Designing a minibinder against a YwqK family antitoxin

The target is a toxin-antitoxin system YwqK family antitoxin from Sphingobacterium, possibly a single domain of it.

Target sequence: MRILFCILTAFLHITSCGNNNGKVIEYYSTGEKFGEGYMKDGKKVGRWVTWHEDGSKLGEYNYSEGELDGKSTQWYKNGNVQSSSRYITGKPIDTSKRYFENGQLNYIKFYVEPGKRDGKFTIWHENGKISQVGFYKNGKMDGEWKTYKKDGSLKTVSYYLVGDSIGNWVNYEKGECSQHVDSVK

Starting binder sequence: MKKWYEVLEEFFDYLDEESIEEMLNFLKAGYPEDILYNELAEIVSDKGNKELEKLVKELVELYVKSRYIKR

Computed backbone of the complex, before any changes:
């Protein structure tokens, strides 16, 4: 689709696809500006910025040759950080963090290689107490995984062998233990 | 033409309610397509099912097409 320039009003937006170099503006289907950045040879490059439909900042991203490369940060409409991650060649690396809208940490993810989960995974309740903890091995859930109620008391325990749920788990919600469940299917 | 919510419904047989709610929250968050794909793919990767990852790709493509005007 061909976009018209309006020099005098500056209200027309140009959407250009394909092989062009230069600045690109993206829009929500409702018409508000969504994103802005640069293209080279049809690929996103450099810093890209996005906005919520209300015009508040949604995110900042870094691209190289069309792939995420570097830091990516996103914000809630209220300006609090929603997420913070780093990428290489389009895959997440090191740590990724996500927050509740109130600013409390929701979870942290660790990566041993681009895109591969490994090590501890922790999820918190909005009140700052732990909600879930477990471990990944080679991108899969492994070992003991625990969940907790908002008051900090233990709720469940599950066991995984390289991504498969195979062990007993315990439900402390009523002070009773759950039966062993085999989930080989 | 299949709609994004029809593809989302295909996940109901594989994911619990909490995972579906998490997917919906990511869809609503306004992420760029590539970040959205990464986040949704991680939700399903814990199930060890490559077919679900393909389904995530389809979901993301249809959702982005429905909500955003591409460059």
């Amino acid at each position: 689709m061909r976009i018209l320039f309006c020099i005098l009003t500056a209200f027309l937006h140009i959407t250009s696809c394909g092989n062009n170099n230069g600045k690109v503006i993206e829009y929500y289907s409702t018409g508000e500006k969504f994103g802005e950045g640069y293209m080279k040879d049809g690929k996103k490059v450099g810093r890209w910025v996005t906005w919520h439909e209300d015009g508040s900042k949604l995110g900042e991203y870094n691209y190289s040759e069309g792939e995420l490369d570097g830091k990516s940060t996103q914000w809630y409409k209220n300006g609090n950080v929603q997420s913070s991650s780093r990428y290489i060649t389009g895959k997440p690396i090191d740590t990724s963090k996500r927050y509740f809208e109130n600013g409390q940490l929701n979870y942290i993810k660790f990566y041993v290689e681009p895109g591969k989960r490994d090590g501890k995974f922790t999820i918190w309740h909005e009140n700052g107490k732990i909600s879930q903890v477990g471990f990944y091995k080679n991108g899969k859930m492994d070992g003991e995984w625990k969940t907790y109620k908002k008051d900090g008391s233990l709720k469940t325990v599950s066991y995984y062998l390289v991504g498969d749920s195979i062990g007993n788990w315990v439900n402390y919600e009523k002070g009773e233990c759950s039966q062993h469940v085999d989930s080989v299917k | 033409m299949k709609k994004w919510y029809e593809v989302l419904e295909e996940f109901f047989d594989y994911l619990d309610e909490e995972s579906i709610e998490e997917m919906l929250n990511f869809l609503k968050a306004g992420y760029p397509e590539d970040i959205l794909y990464n986040e949704l793919a991680e939700i399903v990767s814990d199930k060890g099912n490559k077919e679900l990852e393909k389904l995530v790709k389809e979901l993301v493509e249809l959702y982005v097409k429905s909500r955003y005007i591409k460059r």

All structures and binding effects described here were computed, not measured.

In the first step, F26->Q + E42->R rendered the binder far less potent in the prediction. In the starting design, F26 of the second helix lay against target R98, while E42 of the third formed salt bridges with target K109 and R117 and a hydrogen bond with Y111. The variant could not be placed reliably on the target. Arginine facing those positive residues would plausibly be repelled, but losing the phenylalanine may also have mattered. The starting design was kept.

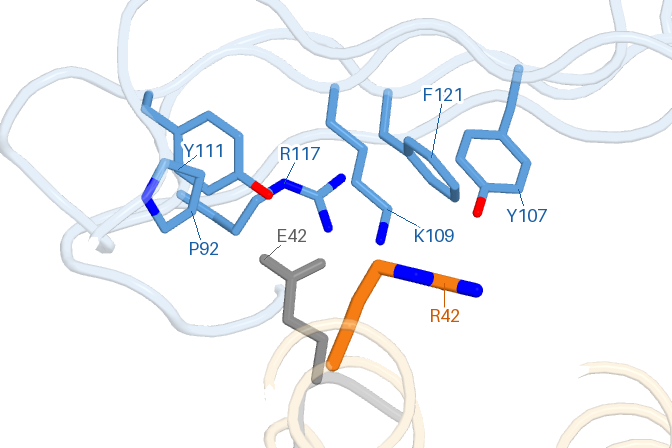
E42->R, overlaid on the earlier design's pose, with the old side chain in gray, the new in orange, and target residues including K109, Y111 and R117 in blue. In every panel, a dashed line is a polar contact in that particular model; the text counts only contacts that most of the models share.

With R67->E + K70->R, the binder was predicted to grip the target about the same. Position 67, in the fourth helix, lost its salt bridge to target E53 but kept its backbone hydrogen bond to S29. K70, in the tail, had made no lasting contact, whereas arginine paired with target E26 and came near the like-charged K44. Gains and losses may have cancelled, and neither substitution was retained.

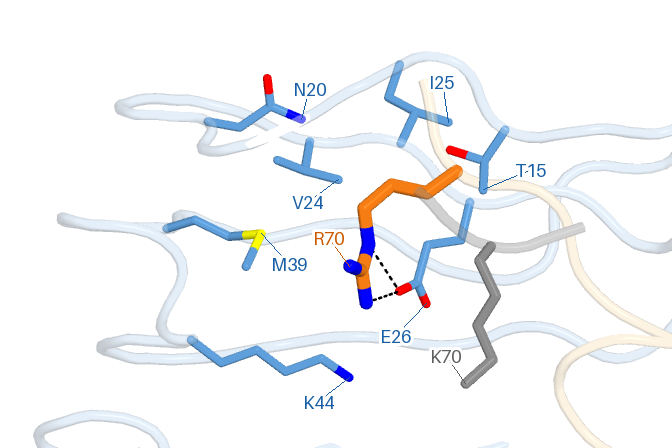
K70->R with target V24, E26, M39 and K44.

Once A29->G + R67->K was made, the modelled interaction was strengthened. A29, in the second helix, had only grazed target L58 and Q82, and the glycine backbone now hydrogen-bonded to Q82. K67 gave up the salt bridge to target E53 but added hydrogen bonding to S29, and binder Y31 settled against target R98. Removing a methyl group may have let the helix sit closer, although either substitution could explain the gain. This became the best design so far.

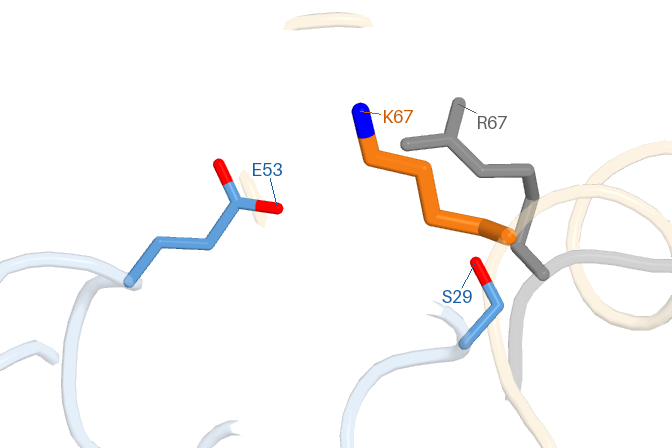
R67->K with target S29 and E53.

E18->F left the binder's predicted potency about the same. The glutamate, in the second helix, had formed a salt bridge with target K155, and phenylalanine found no consistent partner. That charge pair therefore seemed dispensable, as solvent-exposed ones often are. The substitution was not kept.

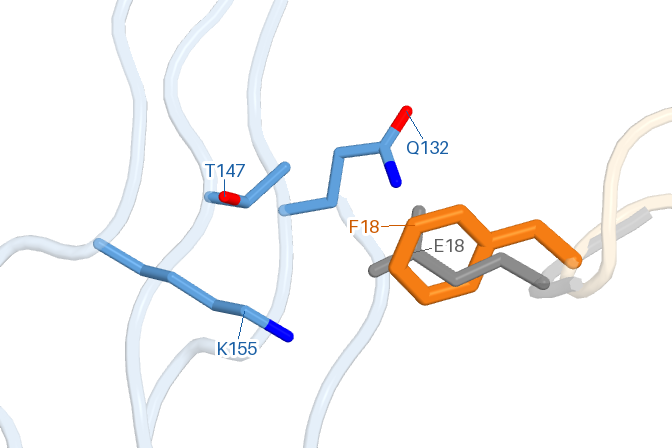
E18->F with target Q132, T147 and K155.

With N38->Y, the binder was expected to grip the target better. The asparagine, in the third helix, had hydrogen-bonded to the backbone of target G90, whereas tyrosine rested on P92. Aromatic rings stack well on proline, which probably outweighed both that bond and the contacts binder E42 lost with target Y111 and R117. Y38 joined G29 and K67 in the best design so far.

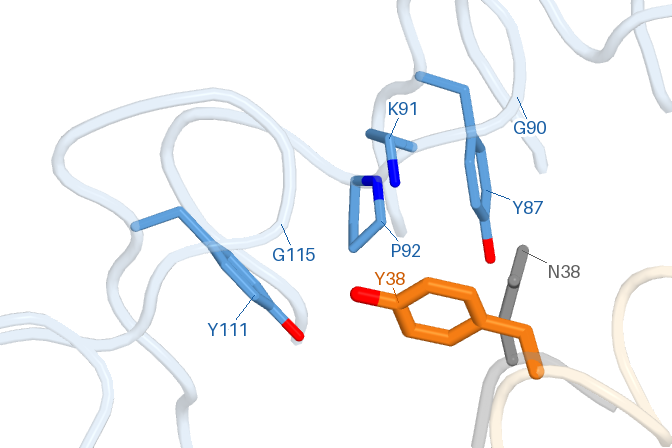
N38->Y with target Y87, G90 and P92.

Once Y68->I + I69->K was made, the computed interaction stayed much as in the best design so far. In the tail, I68 covered target Y28 and F34 as tyrosine had, and K69 preserved the backbone hydrogen bond to target Y27. A nonpolar side chain at 68 and the main chain at 69 apparently sufficed. The pair was set aside.

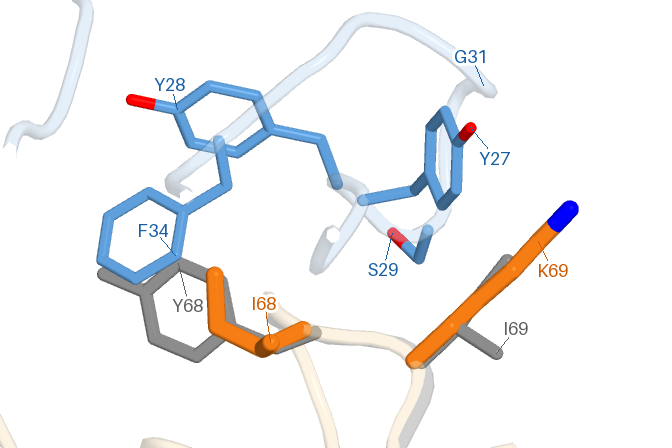
Y68->I + I69->K with target Y27, Y28, S29 and F34.

E18->A + E42->D rendered the binder much less potent in the model. A18 lost the salt bridge to target K155, while D42 still paired with K109 and R117. Since E18->F had been tolerated, suspicion fell on the shorter reach of aspartate, but it was not tested alone and the contacts did not explain so large a drop. Both glutamates stayed.

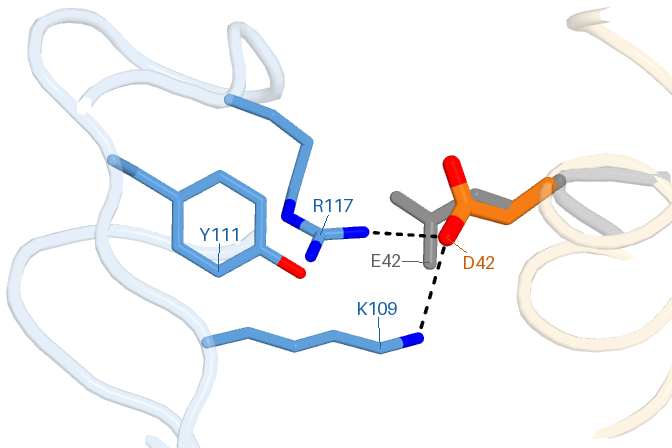
E42->D with target K109, Y111 and R117.

With N25->D + F26->E, the predicted grip was far worse. D25 kept the backbone hydrogen bond to target R98. Binder E26 replaced the phenylalanine's packing on R98 with a salt bridge and hydrogen-bonded to Y107, but the whole binder shifted. Burying charges costs them their water, which may be why these attractive-looking contacts did not compensate. The pair was dropped.

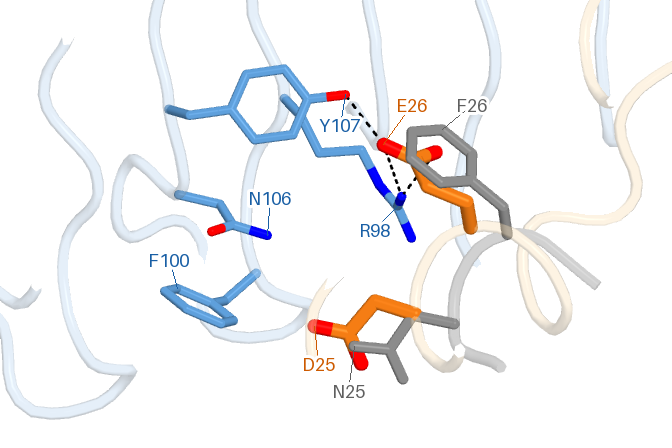
N25->D + F26->E with target R98, N106 and Y107.

Once E22->I was made, the modelled interaction was essentially preserved. The glutamate, in the second helix, had only brushed target Y107, and isoleucine made no persistent contact. A hydrophobic side chain seemed to find nothing to bury against here, and E22 remained.

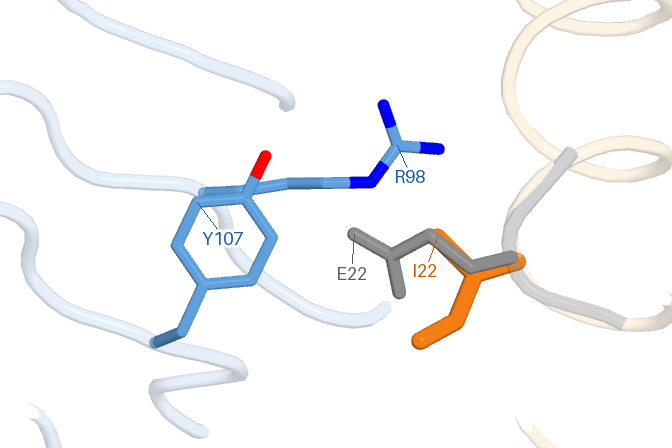
E22->I with target R98 and Y107.

R71->Q made the binder neither more nor less potent in the prediction. The C-terminal arginine had leaned on target V24, and glutamine just skimmed I25. Chain ends are often mobile, so this contact was probably worth little. R71 was retained.

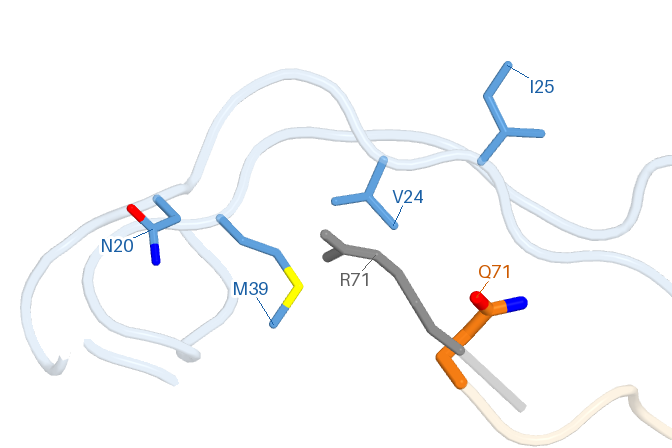
R71->Q with target V24 and I25.

With D34->Y, the binder was predicted to grip the target far worse. The aspartate, early in the third helix, had hydrogen-bonded to target Y63 and nestled against Y63 and L68. The variant had no dependable docked structure, so its contacts could not be read. Tyrosine was probably too bulky and unable to reproduce the carboxylate's bond. It was discarded.

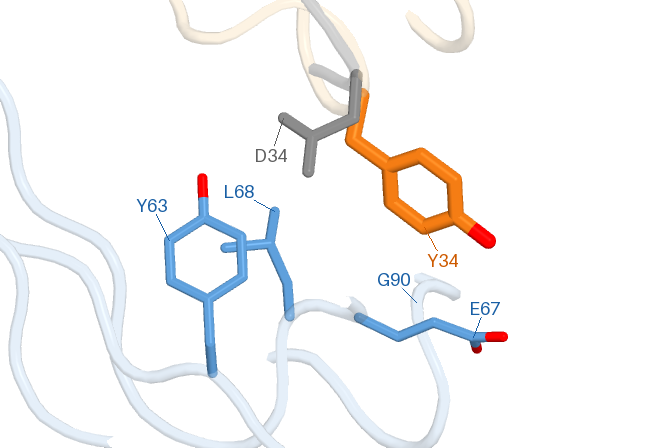
D34->Y with target Y63, L68 and G90.

Once G30->S + Y38->I was made, the predicted interaction was undermined. Serine, like the glycine before it, touched the target only lightly around F34 and L58. I38 still met target P92 and also reached Y87, so lost contacts were no obvious explanation. Isoleucine may cover proline less well than a flat ring, or the binder's loop may need glycine's flexibility at 30. Neither substitution was carried forward.

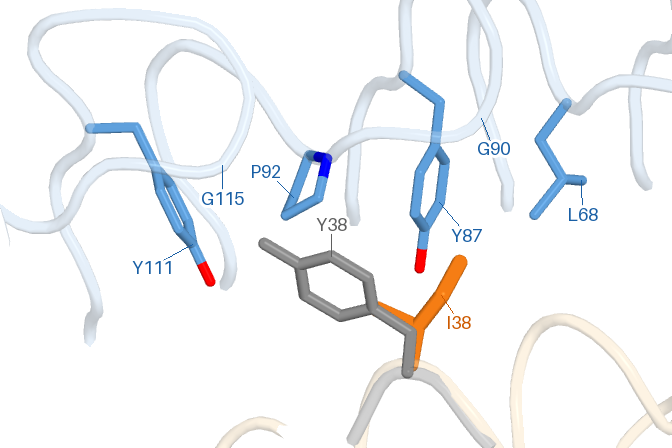
Y38->I with target Y87, G90 and P92.

D34->T rendered the binder less potent in the model. Threonine lost the hydrogen bond and packing with target Y63 and hardly reached L68. Because a small replacement hurt as well as a large one, bulk alone could not account for the preference, and the carboxylate's bond to Y63 probably mattered. D34 stayed.

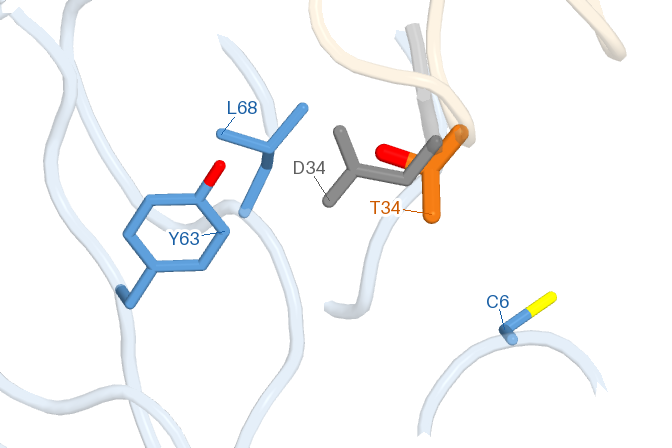
D34->T with target Y63 and L68.

With S66->L + I69->K, the computed grip was about the same. L66, in the fourth helix, kept the backbone hydrogen bond to target S29, and K69 again kept the one to Y27. Main-chain bonds can survive very different side chains, which likely explains the tolerance. The best design so far was unchanged.

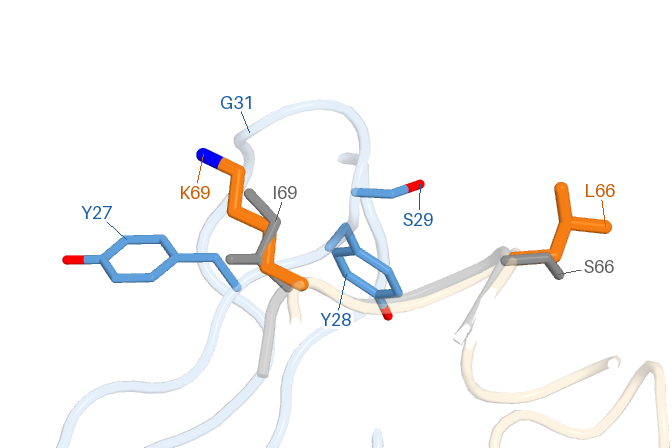
S66->L + I69->K with target Y27, Y28 and S29.

Once F26->Y + K67->R was made, the predicted interaction held at about the same level. Y26 traded packing on target R98 for hydrogen bonds to Y107 and K109, while R67 regained the salt bridge to target E53 and lay against Y28. Restoring arginine at no evident cost hinted that G29 had driven the earlier gain, though Y26 could have masked a loss. The pair was not adopted.

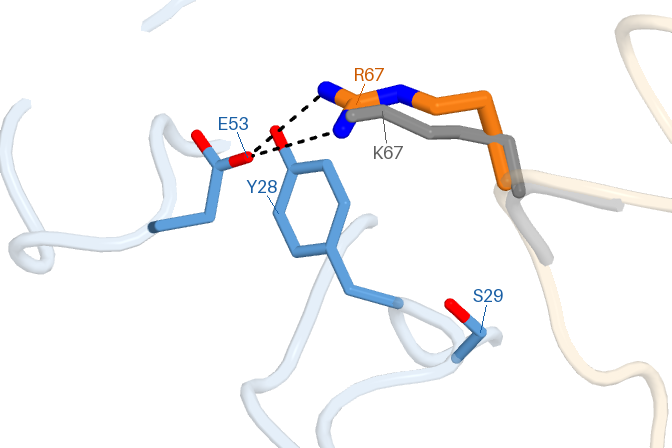
K67->R with target Y28, S29 and E53.

G29->Y + G30->N rendered the binder far less potent in the prediction. The G29 backbone had been hydrogen-bonded to target Q74. Tyrosine lost that bond and pressed on target Y76 and Q82, N30 made only glancing contacts, and the binder moved. Larger side chains probably kept this turn from approaching closely, although the two effects could not be separated. Both glycines were kept.

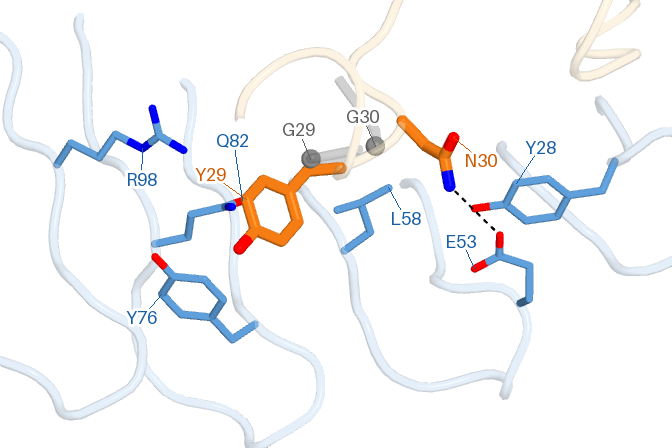
G29->Y + G30->N with target L58, Y76 and Q82.

With F26->L + L55->K, the binder was expected to grip the target better. L26 only grazed target R98, where phenylalanine had packed, and binder E39 now formed a salt bridge with that arginine. Binder E17 also paired with target K155, and E22 packed against Y107. The smaller leucine may have let its neighbours settle in. Position 55, in the fourth helix, had no stable target contact before or after, but an indirect benefit from lysine could not be excluded. This became the best design so far.

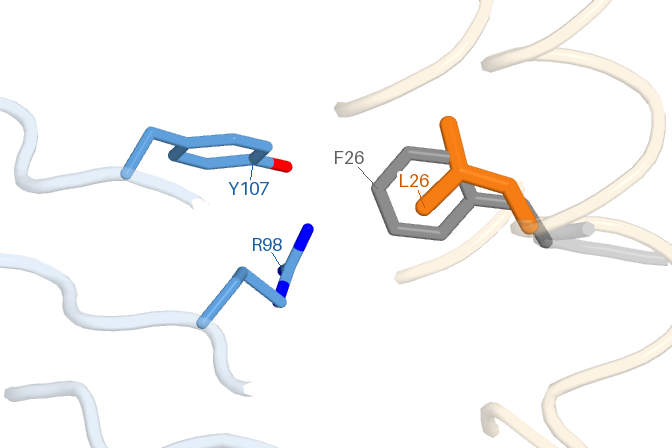
F26->L with target R98 and Y107.

Once E18->Q + K70->G was made, the modelled interaction was largely preserved. Q18 exchanged its contacts with target T147 and K155 for a hydrogen bond to Q132, and binder E17 also lost its salt bridge to K155. Position 70 stayed free of lasting contacts. The charge pairs with K155 again seemed optional, and the substitutions were not kept.

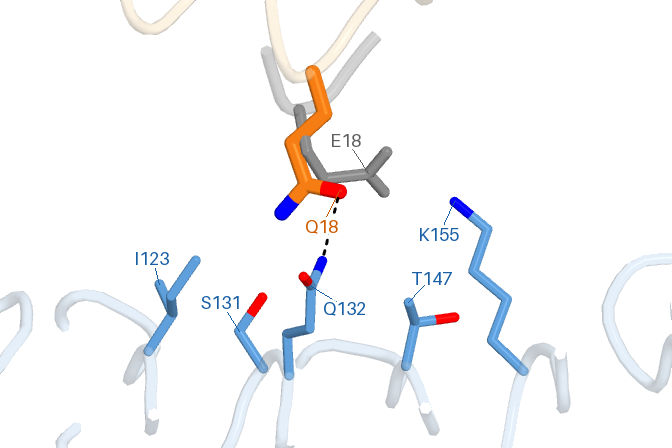
E18->Q with target Q132, T147 and K155.

The best design overall carried F26->L + A29->G + N38->Y + L55->K + R67->K. It was predicted to bind far better than the starting design, with a confidently modelled interface.

Final binder sequence: MKKWYEVLEEFFDYLDEESIEEMLNLLKGGYPEDILYYELAEIVSDKGNKELEKKVKELVELYVKSKYIKR

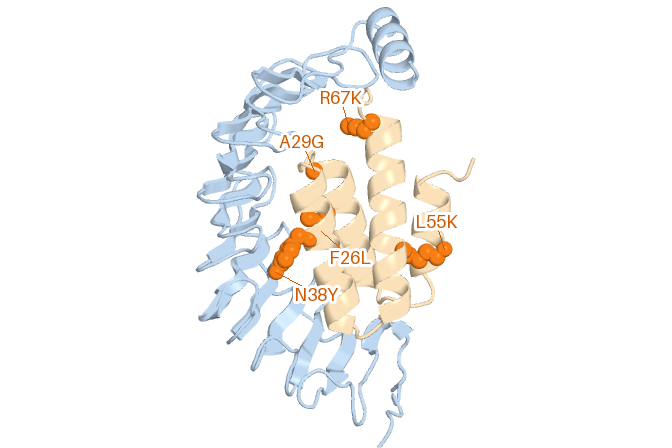
The whole final complex, with the target in pale blue, the binder in pale orange and side chains that differ from the start as orange spheres.

Taken together, the predictions favor a binder anchored by its third helix and the turn before it. They favor aspartate at 34, bonded to target Y63, over tyrosine or threonine, and tyrosine at 38, lying on target P92. Glutamate at 42 appears suited to target K109 and R117, since both variants that reversed its charge or shortened it fared much worse, though each carried a second substitution. Binder Y31, P32, I35, E39 and D46 also contacted the target, but were never varied.

On similarly paired evidence, the predictions favor glycines at binder positions 29 and 30, near target Q74 and Q82, and a largely hydrophobic residue at 26, beside target R98. Bulk in that turn, glutamine or glutamate at 26, and added negative charge at 25 are best treated with caution. Binder residues 66 to 69 meet target Y27 to S29 largely through the backbone and accepted varied side chains, with tyrosine or isoleucine at 68 covering target Y28 and F34. Positions 18, 22, 70 and 71 offered no predicted gain. Overall, the predictions favor close fit and well-placed acidic residues in the core over extra contacts at the edges.